# Designing a nanobody against a HicA family toxin

The target is a bacterial HicA family toxin from a type II toxin-antitoxin system.

Target sequence: MTSVEKLFDRFLNCPSGLRYVEIERVLIYVGFQKILAKGSHVKFKHCNLKSDLIIPVHGNDCKSFYKIYVAKIVKKLMYEKSKK

Starting nanobody, numbered sequentially along the chain: DVQLVESGGGLVQPGGSLRLSCAYSGSLGGDYIMDWYRQAPGKERELVAGILVLADSRADSTNYADSVKGRFTISRDSAKNTVYLQMNSLKPEDTAVYYCNAQVELDDDLYNYWGQGTQVTVSS

The two are predicted to dock like this:
Amino acid sequence: MTSVEKLFDRFLNCPSGLRYVEIERVLIYVGFQKILAKGSHVKFKHCNLKSDLIIPVHGNDCKSFYKIYVAKIVKKLMYEKSKK
Amino acid sequence: DVQLVESGGGLVQPGGSLRLSCAYSGSLGGDYIMDWYRQAPGKERELVAGILVLADSRADSTNYADSVKGRFTISRDSAKNTVYLQMNSLKPEDTAVYYCNAQVELDDDLYNYWGQGTQVTVSS
């Protein structure tokens, strides 16, 4: 597997084990576009989602329950793509 | 569509307490995060506390900013469609507009809602 495929596997199995920068790499890998937002939060847009995903970032990381929540969203996006 | 309305702000002396409410219309459904943010004049909006509610979990997860840990408590009452922020031992540096934010996953989509904010002023 490539390094990004290994990172994606880690994300799906244990999202809380990733640092924020690794979460960001996974989001870009699966088709999110990072939107520069003012303040302590970062927004990500995906063409298959109606609203932007918001991740609060502090000290170059985010709280683990955001990582868990983001993983649930990504899993559902990948399931919908596989049904095409 | 879901609407969020904050209430419970006001003027309080240092060491005092306030309880903020974030009332939402309808049912959030699915999995969601409800966050409280605050923004002081001239500063960036910052996360204060969050609660993660998963439909397949018995217990909610909570997180707090280091600056409020041990003083603030986030909780919910789904029967009243409300999330609360209990703020104890308030300090002048807690002065800000407080906003609630909901990120809701429902039917394979993501919905994001913000309230308009409530002012908290801590001053002697």

All structures and binding effects described here are computed, and none has been measured.

## 1. What follows from mutating the binder's isoleucine 33 to valine, asparagine 101 to serine and leucine 110 to threonine?

Binding is predicted to weaken sharply, so the starting design remains the parent sequence. Ile33 in CDR1 lies against the target's Phe65, Tyr66 and Tyr69, and the shorter valine loses Tyr66. In CDR3, Thr110 gives up target Leu53 and Tyr69, although it reaches Ile73. Position 101 has little contact either way. Reduced hydrophobic packing is a plausible cause.

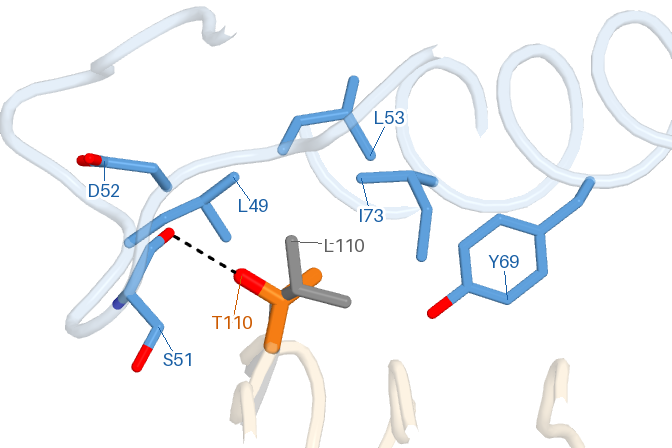
Leucine 110 to threonine near target Leu49, Leu53 and Tyr69, with the old side chain gray, the new one orange and target residues blue. Here and below, any dashes link polar atoms that lie close in one sampled model; a bond that most other predictions lack is treated as absent in the text.

## 2. How does the binder fare with glutamine 103 to arginine and tyrosine 111 to arginine?

This variant is far inferior by the score and is dropped. In the parent sequence, Gln103 hydrogen-bonds to the backbone of target Ile54, while Tyr111 rests against target Lys50. The variant has no reliable pose, but two added positive charges may sit poorly on this lysine-rich toxin.

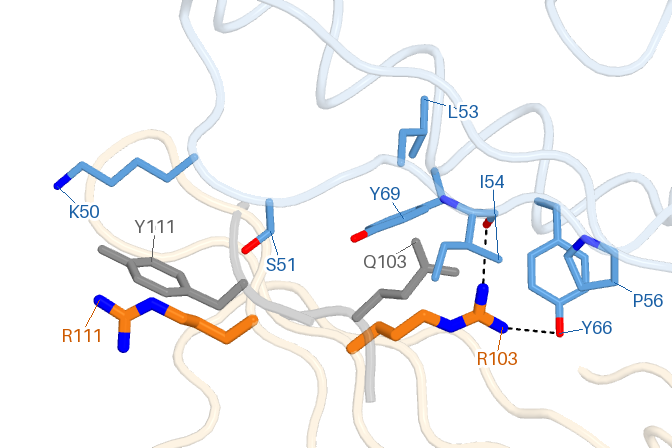
Glutamine 103 to arginine and tyrosine 111 to arginine, with target Lys50, Ile54 and Tyr69.

## 3. What about aspartate 108 to glycine with aspartate 109 to asparagine?

The predicted effect is neutral, and the parent sequence stays. Glycine removes a negative charge close to target Glu80, and Asn109 preserves the hydrogen bond to the target's Lys50 backbone. Any relief from repulsion may be offset as the binder's Gln103 and Leu110 stop packing against target Tyr69.

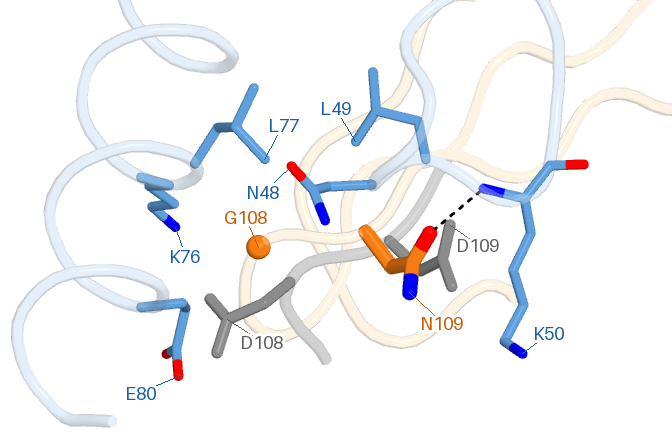
Aspartate 108 to glycine and aspartate 109 to asparagine, with target Lys50, Lys76 and Glu80.

## 4. What does glutamine 103 to glutamate do alongside aspartate 108 to glycine?

The pair is expected to hurt badly and is discarded. No dependable pose emerges. Because Gly108 is tolerated in variant 3, suspicion falls on Glu103: unlike glutamine, its charged side chain cannot donate a hydrogen bond to the target's Ile54 backbone.

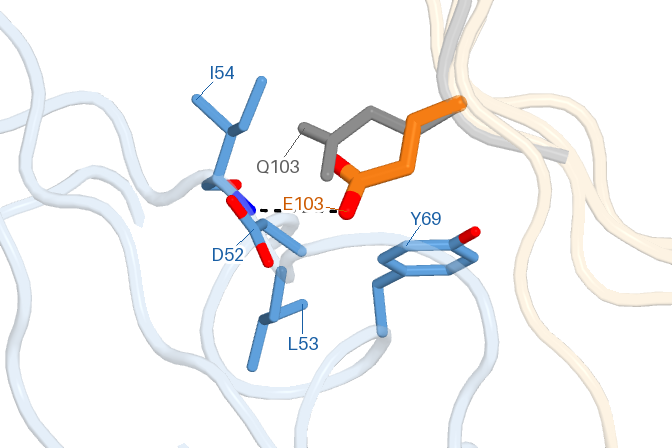
Glutamine 103 to glutamate, with target Leu53, Ile54 and Tyr69.

## 5. What comes of tyrosine 32 to lysine and asparagine 112 to leucine?

Predicted binding is essentially unchanged, so the parent sequence is retained. Either residue at binder position 32 only grazes target Tyr69. Leu112 loses the hydrogen bond to the target's Asp52 backbone but keeps its own backbone bond to Ser51 and its packing against Ile54. The asparagine side chain therefore seems dispensable.

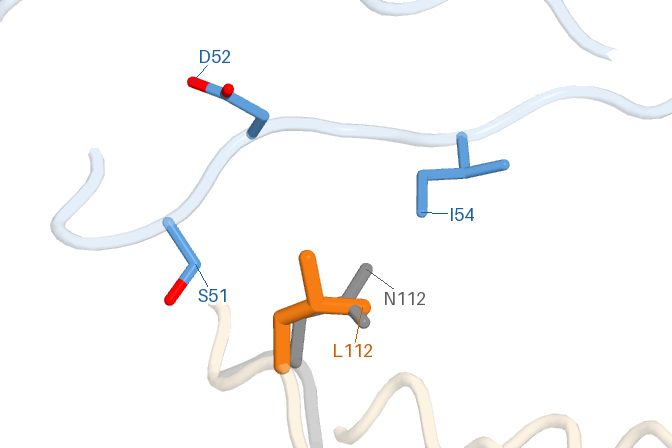
Asparagine 112 to leucine, with target Ser51, Asp52 and Ile54.

## 6. How does the complex respond to glutamate 105 to glycine and aspartate 109 to tyrosine?

These mutations are predicted to destabilize it greatly, and neither is kept. Glu105 packs against the target's helical Tyr69 and Lys76 and forms a salt bridge with the latter, whereas glycine offers only backbone hydrogen bonds. Tyr109 also loses the bond to the target's Lys50 backbone. Either loss could matter.

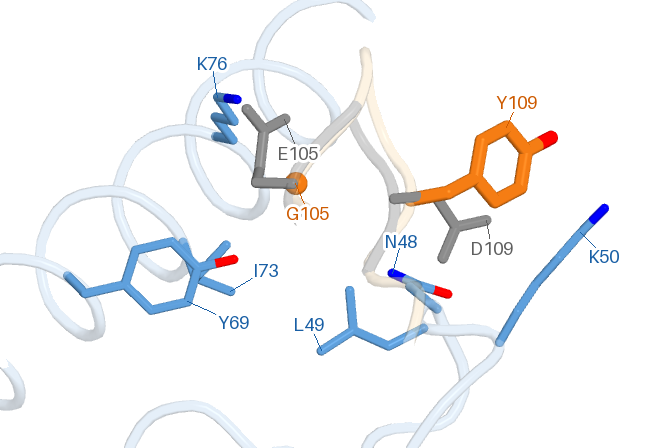
Glutamate 105 to glycine and aspartate 109 to tyrosine, with target Lys50, Tyr69 and Lys76.

## 7. What is the effect of glutamate 105 to arginine with leucine 110 to phenylalanine?

The predicted effect is positive, and this variant becomes the parent sequence. Arg105 sacrifices the salt bridge to target Lys76 and approaches the like-charged Lys72, yet it packs along Tyr69, Lys72 and Ile73. Phe110 keeps target Leu49 and Leu53 and adds Ile73, while losing Tyr69 and the hydrogen bonds to Ser51. Better coverage of Ile73 may outweigh these costs, though neither mutation is tested alone.

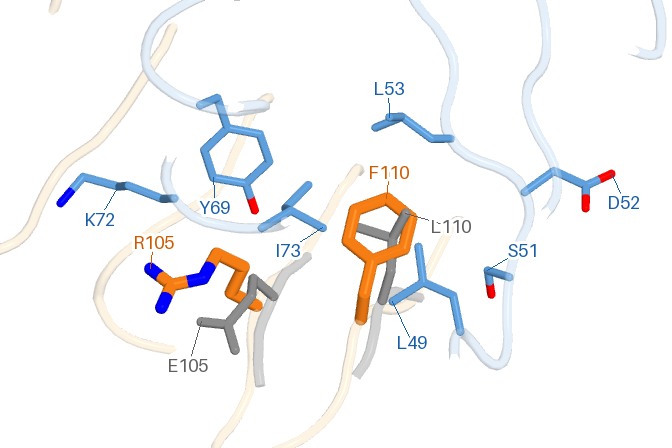
Leucine 110 to phenylalanine and glutamate 105 to arginine, with target Leu53, Tyr69, Lys72 and Ile73.

## 8. What if arginine 105 to glutamate and phenylalanine 110 to leucine accompany asparagine 112 to aspartate?

The combination is far inferior by the score and is set aside. It yields no trustworthy pose. The first two mutations simply restore the starting design, which does have a defined interface, so Asp112 is implicated. It probably puts an unwelcome charge near target Asp52, whose backbone Asn112 hydrogen-bonds to.

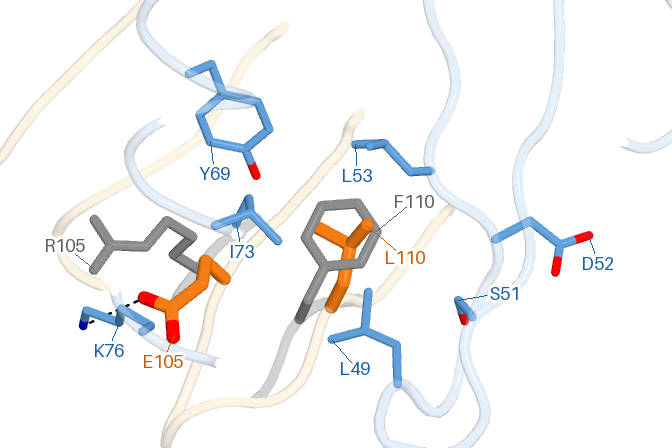
Phenylalanine 110 to leucine and arginine 105 to glutamate, with target Leu53, Tyr69 and Ile73.

## 9. Where do isoleucine 33 to valine and glycine 50 to serine lead?

They are predicted to weaken binding severely, leaving the parent sequence in place. The pose is too uncertain to read. Valine may again underfill the target's aromatic patch, while serine adds bulk in CDR2 where Gly50 just brushes target Phe65 and Tyr66.

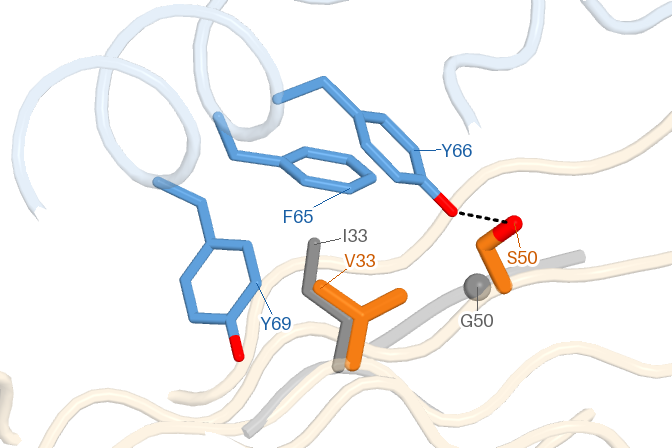
Isoleucine 33 to valine and glycine 50 to serine, with target Phe65, Tyr66 and Tyr69.

## 10. How do aspartate 35 to lysine and tyrosine 111 to arginine play out?

The predicted effect is strongly negative, and both are rejected. Asp35 in CDR1 hydrogen-bonds to target Tyr66, and lysine reverses its charge. Arg111 would bring another positive charge near target Lys50. Without a credible pose, both remain only possible explanations.

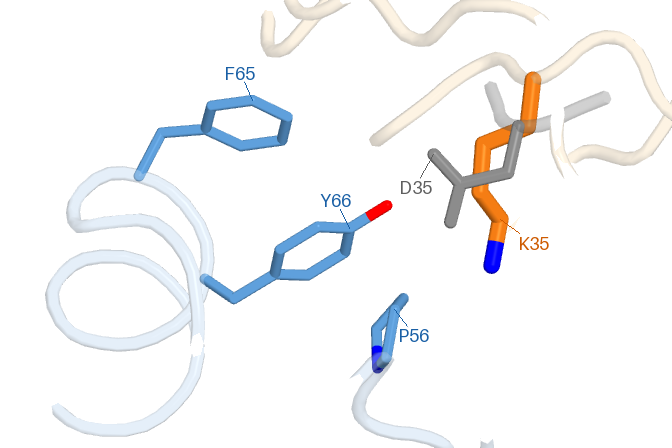
Aspartate 35 to lysine, with target Pro56, Phe65 and Tyr66.

## 11. What results from glutamine 103 to methionine and tyrosine 111 to glutamate?

This variant is expected to hurt considerably and goes no further. The nanobody docks differently: Met103 meets target Phe65 instead of Ile54, and Glu111 makes no lasting contact, even though its charge would complement target Lys50. Methionine cannot supply glutamine's side-chain hydrogen bond, which may help fix the original orientation.

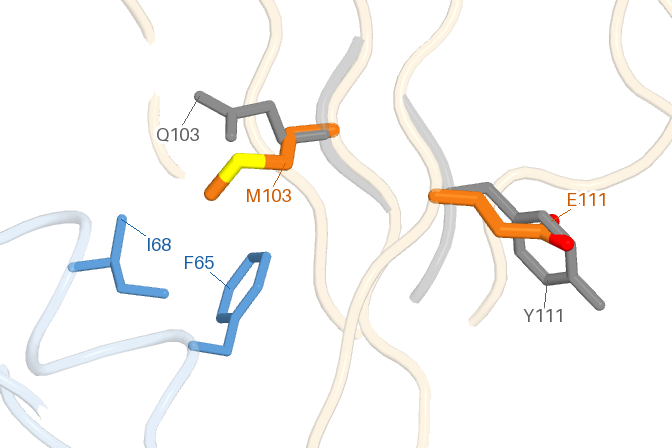
Glutamine 103 to methionine and tyrosine 111 to glutamate, with target Phe65 and Ile68 and the old binder laid onto the new pose.

## 12. What happens with isoleucine 33 to serine and asparagine 112 to aspartate?

A large destabilization of the complex is predicted, so the parent sequence stands. No convincing pose is found. Small, polar serine seems a poor substitute for isoleucine against the target's aromatic rings, but Asp112 is already suspect from variant 8.

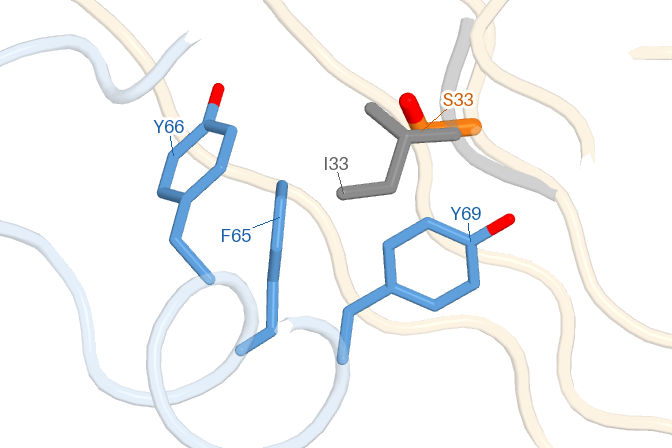
Isoleucine 33 to serine, laid onto the earlier design's pose, with target Phe65, Tyr66 and Tyr69.

## 13. How does aspartate 35 to tyrosine fare together with asparagine 101 to aspartate?

The pair is markedly inferior by the score and is not carried forward. Its placement on the target is unresolved. A bulky tyrosine may crowd target Tyr66 where Asp35 forms a hydrogen bond, and Asp101 would put a charge near the target's hydrophobic Ile54.

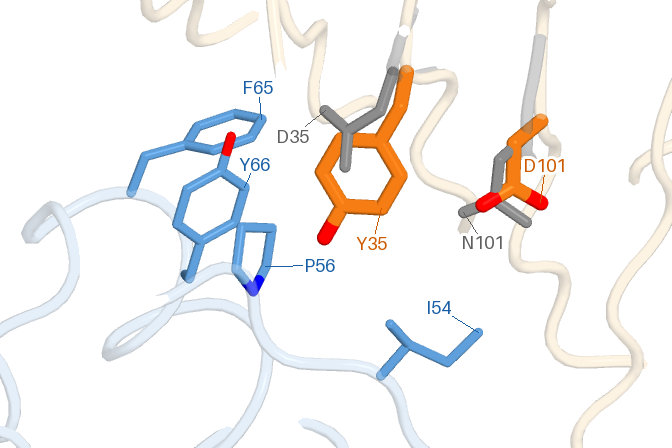
Aspartate 35 to tyrosine and asparagine 101 to aspartate, with target Ile54, Phe65 and Tyr66.

## 14. What follows from arginine 105 to aspartate, phenylalanine 110 to histidine and asparagine 112 to valine?

Together they are predicted to strengthen binding, and they enter the parent sequence. Asp105 removes the like charge beside target Lys72 and restores the Lys76 salt bridge. His110 keeps phenylalanine's packing partners and adds hydrogen bonds to target Tyr69 and the backbones of Ser51 and Asp52. Val112 trades its predecessor's Asp52 bond for packing on target Ser51 and Ile54. A ring that both packs and hydrogen-bonds seems well suited here, but the credit cannot be divided.

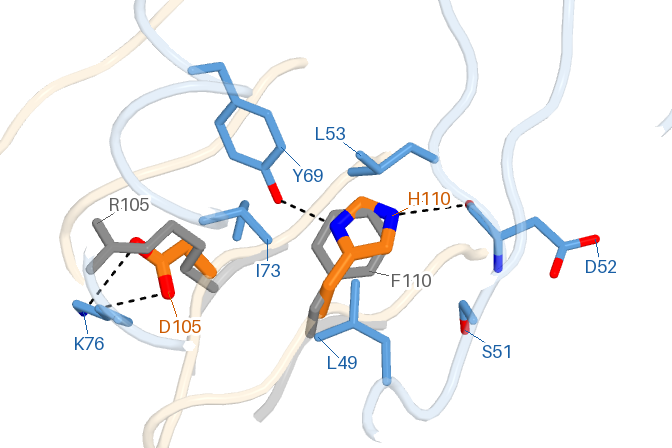
Phenylalanine 110 to histidine and arginine 105 to aspartate, with target Ser51, Asp52, Tyr69 and Lys76.

## 15. What do asparagine 101 to phenylalanine and tyrosine 111 to phenylalanine bring?

They are expected to hurt, and the parent sequence is unchanged. Phe111 still lies against target Lys50. Phe101 packs on target Ile54, which asparagine hardly reaches, but the binder's Val112 loses that same contact. This exchange does not clearly explain the decline.

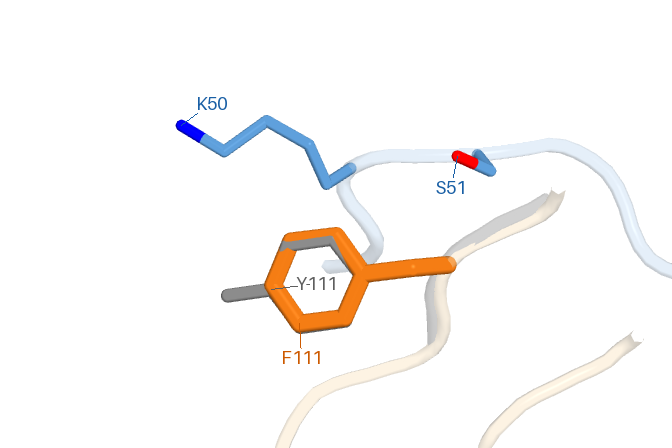
Tyrosine 111 to phenylalanine, with target Lys50 and Ser51.

## 16. What about aspartate 35 to glycine, aspartate 56 to glutamine and histidine 110 to methionine?

Predicted binding is much weaker, so all three are abandoned. Gly35 loses the hydrogen bond to target Tyr66, and Gln56 in CDR2 loses the salt bridge to target Lys72. Met110 retains most of the packing but lacks histidine's bonds to target Asp52 and Tyr69. These polar losses may add up.

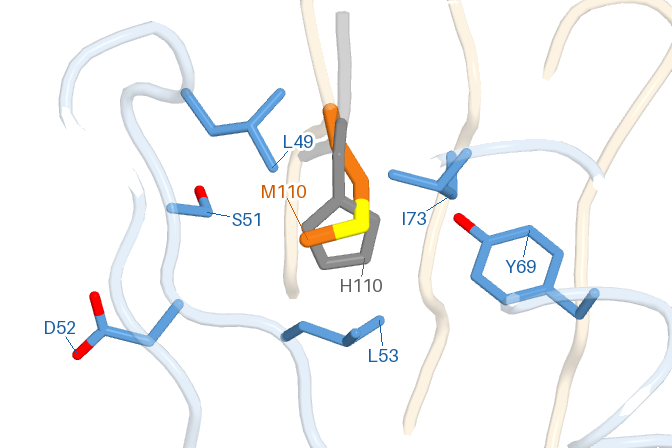
Histidine 110 to methionine, with target Asp52, Leu53, Tyr69 and Ile73.

## 17. How does the binder respond to leucine 52 to glycine and aspartate 105 to isoleucine?

The mutations are predicted to stabilize the complex, and both are adopted. Ile105 gives up the salt bridge to target Lys76 and packs against Tyr69, Lys72 and Ile73, a largely nonpolar stretch of helix. Gly52 surrenders leucine's packing on target Phe65 and Tyr69, but the binder's Leu54 now meets Phe65. Elsewhere, binder Glu44 gains a salt bridge to target Lys38. The benefit may come from this wider rearrangement as well as from isoleucine.

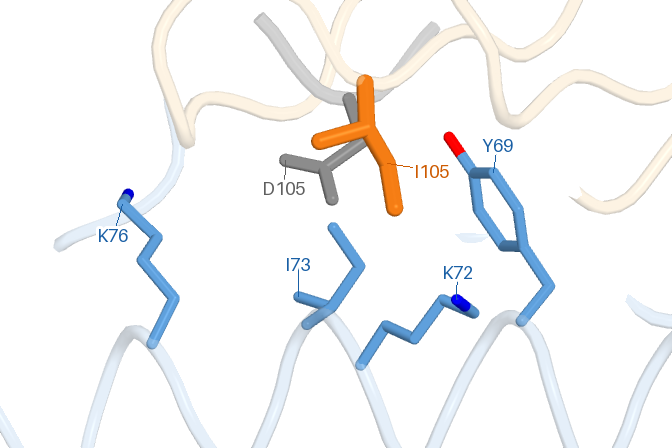
Aspartate 105 to isoleucine, with target Tyr69, Lys72, Ile73 and Lys76.

## What this target wants from a binder

Variant 17 is the best design overall, far superior to the start by the score and with a confidently predicted interface. Its net mutations are leucine 52 to glycine, glutamate 105 to isoleucine, leucine 110 to histidine and asparagine 112 to valine.

Final sequence: DVQLVESGGGLVQPGGSLRLSCAYSGSLGGDYIMDWYRQAPGKERELVAGIGVLADSRADSTNYADSVKGRFTISRDSAKNTVYLQMNSLKPEDTAVYYCNAQVILDDDHYVYWGQGTQVTVSS

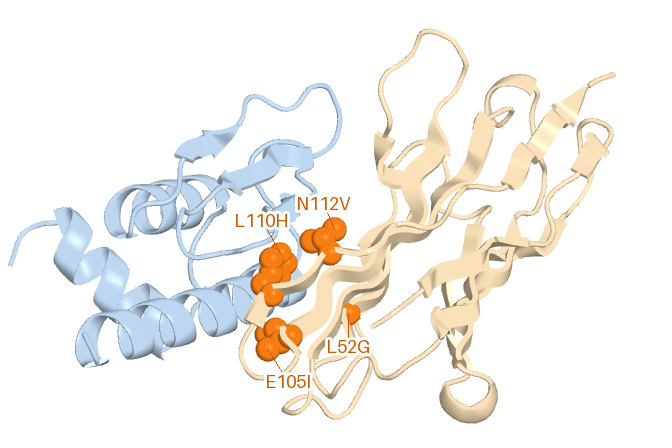
The whole final complex, with the target pale blue, the binder pale orange and side chains that differ from the start as orange spheres.

The predictions favor covering the target's Phe65, Tyr66 and Tyr69 with the binder's hydrophobic Ile33, supported by a hydrogen bond from Asp35. In CDR3 they favor neutral, hydrogen-donating Gln103 at the target's Ile54 backbone, and a ring at 110, particularly histidine, among target Leu49, Leu53, Tyr69 and Ile73. Binder position 105 accepts arginine, aspartate or isoleucine, all of which reach target Ile73, so packing there seems to matter more than charge. Position 112 tolerates leucine or valine. Around this core, the binder's acidic Asp31, Glu44, Asp56 and Asp109 pair with target lysines.

The predictions argue against shrinking binder position 33, replacing Asp35 or Gln103, and introducing glycine at 105, a charge at 111 or aspartate at 112. Most of these warnings rest on combined mutations, so they are inferences about the individual positions.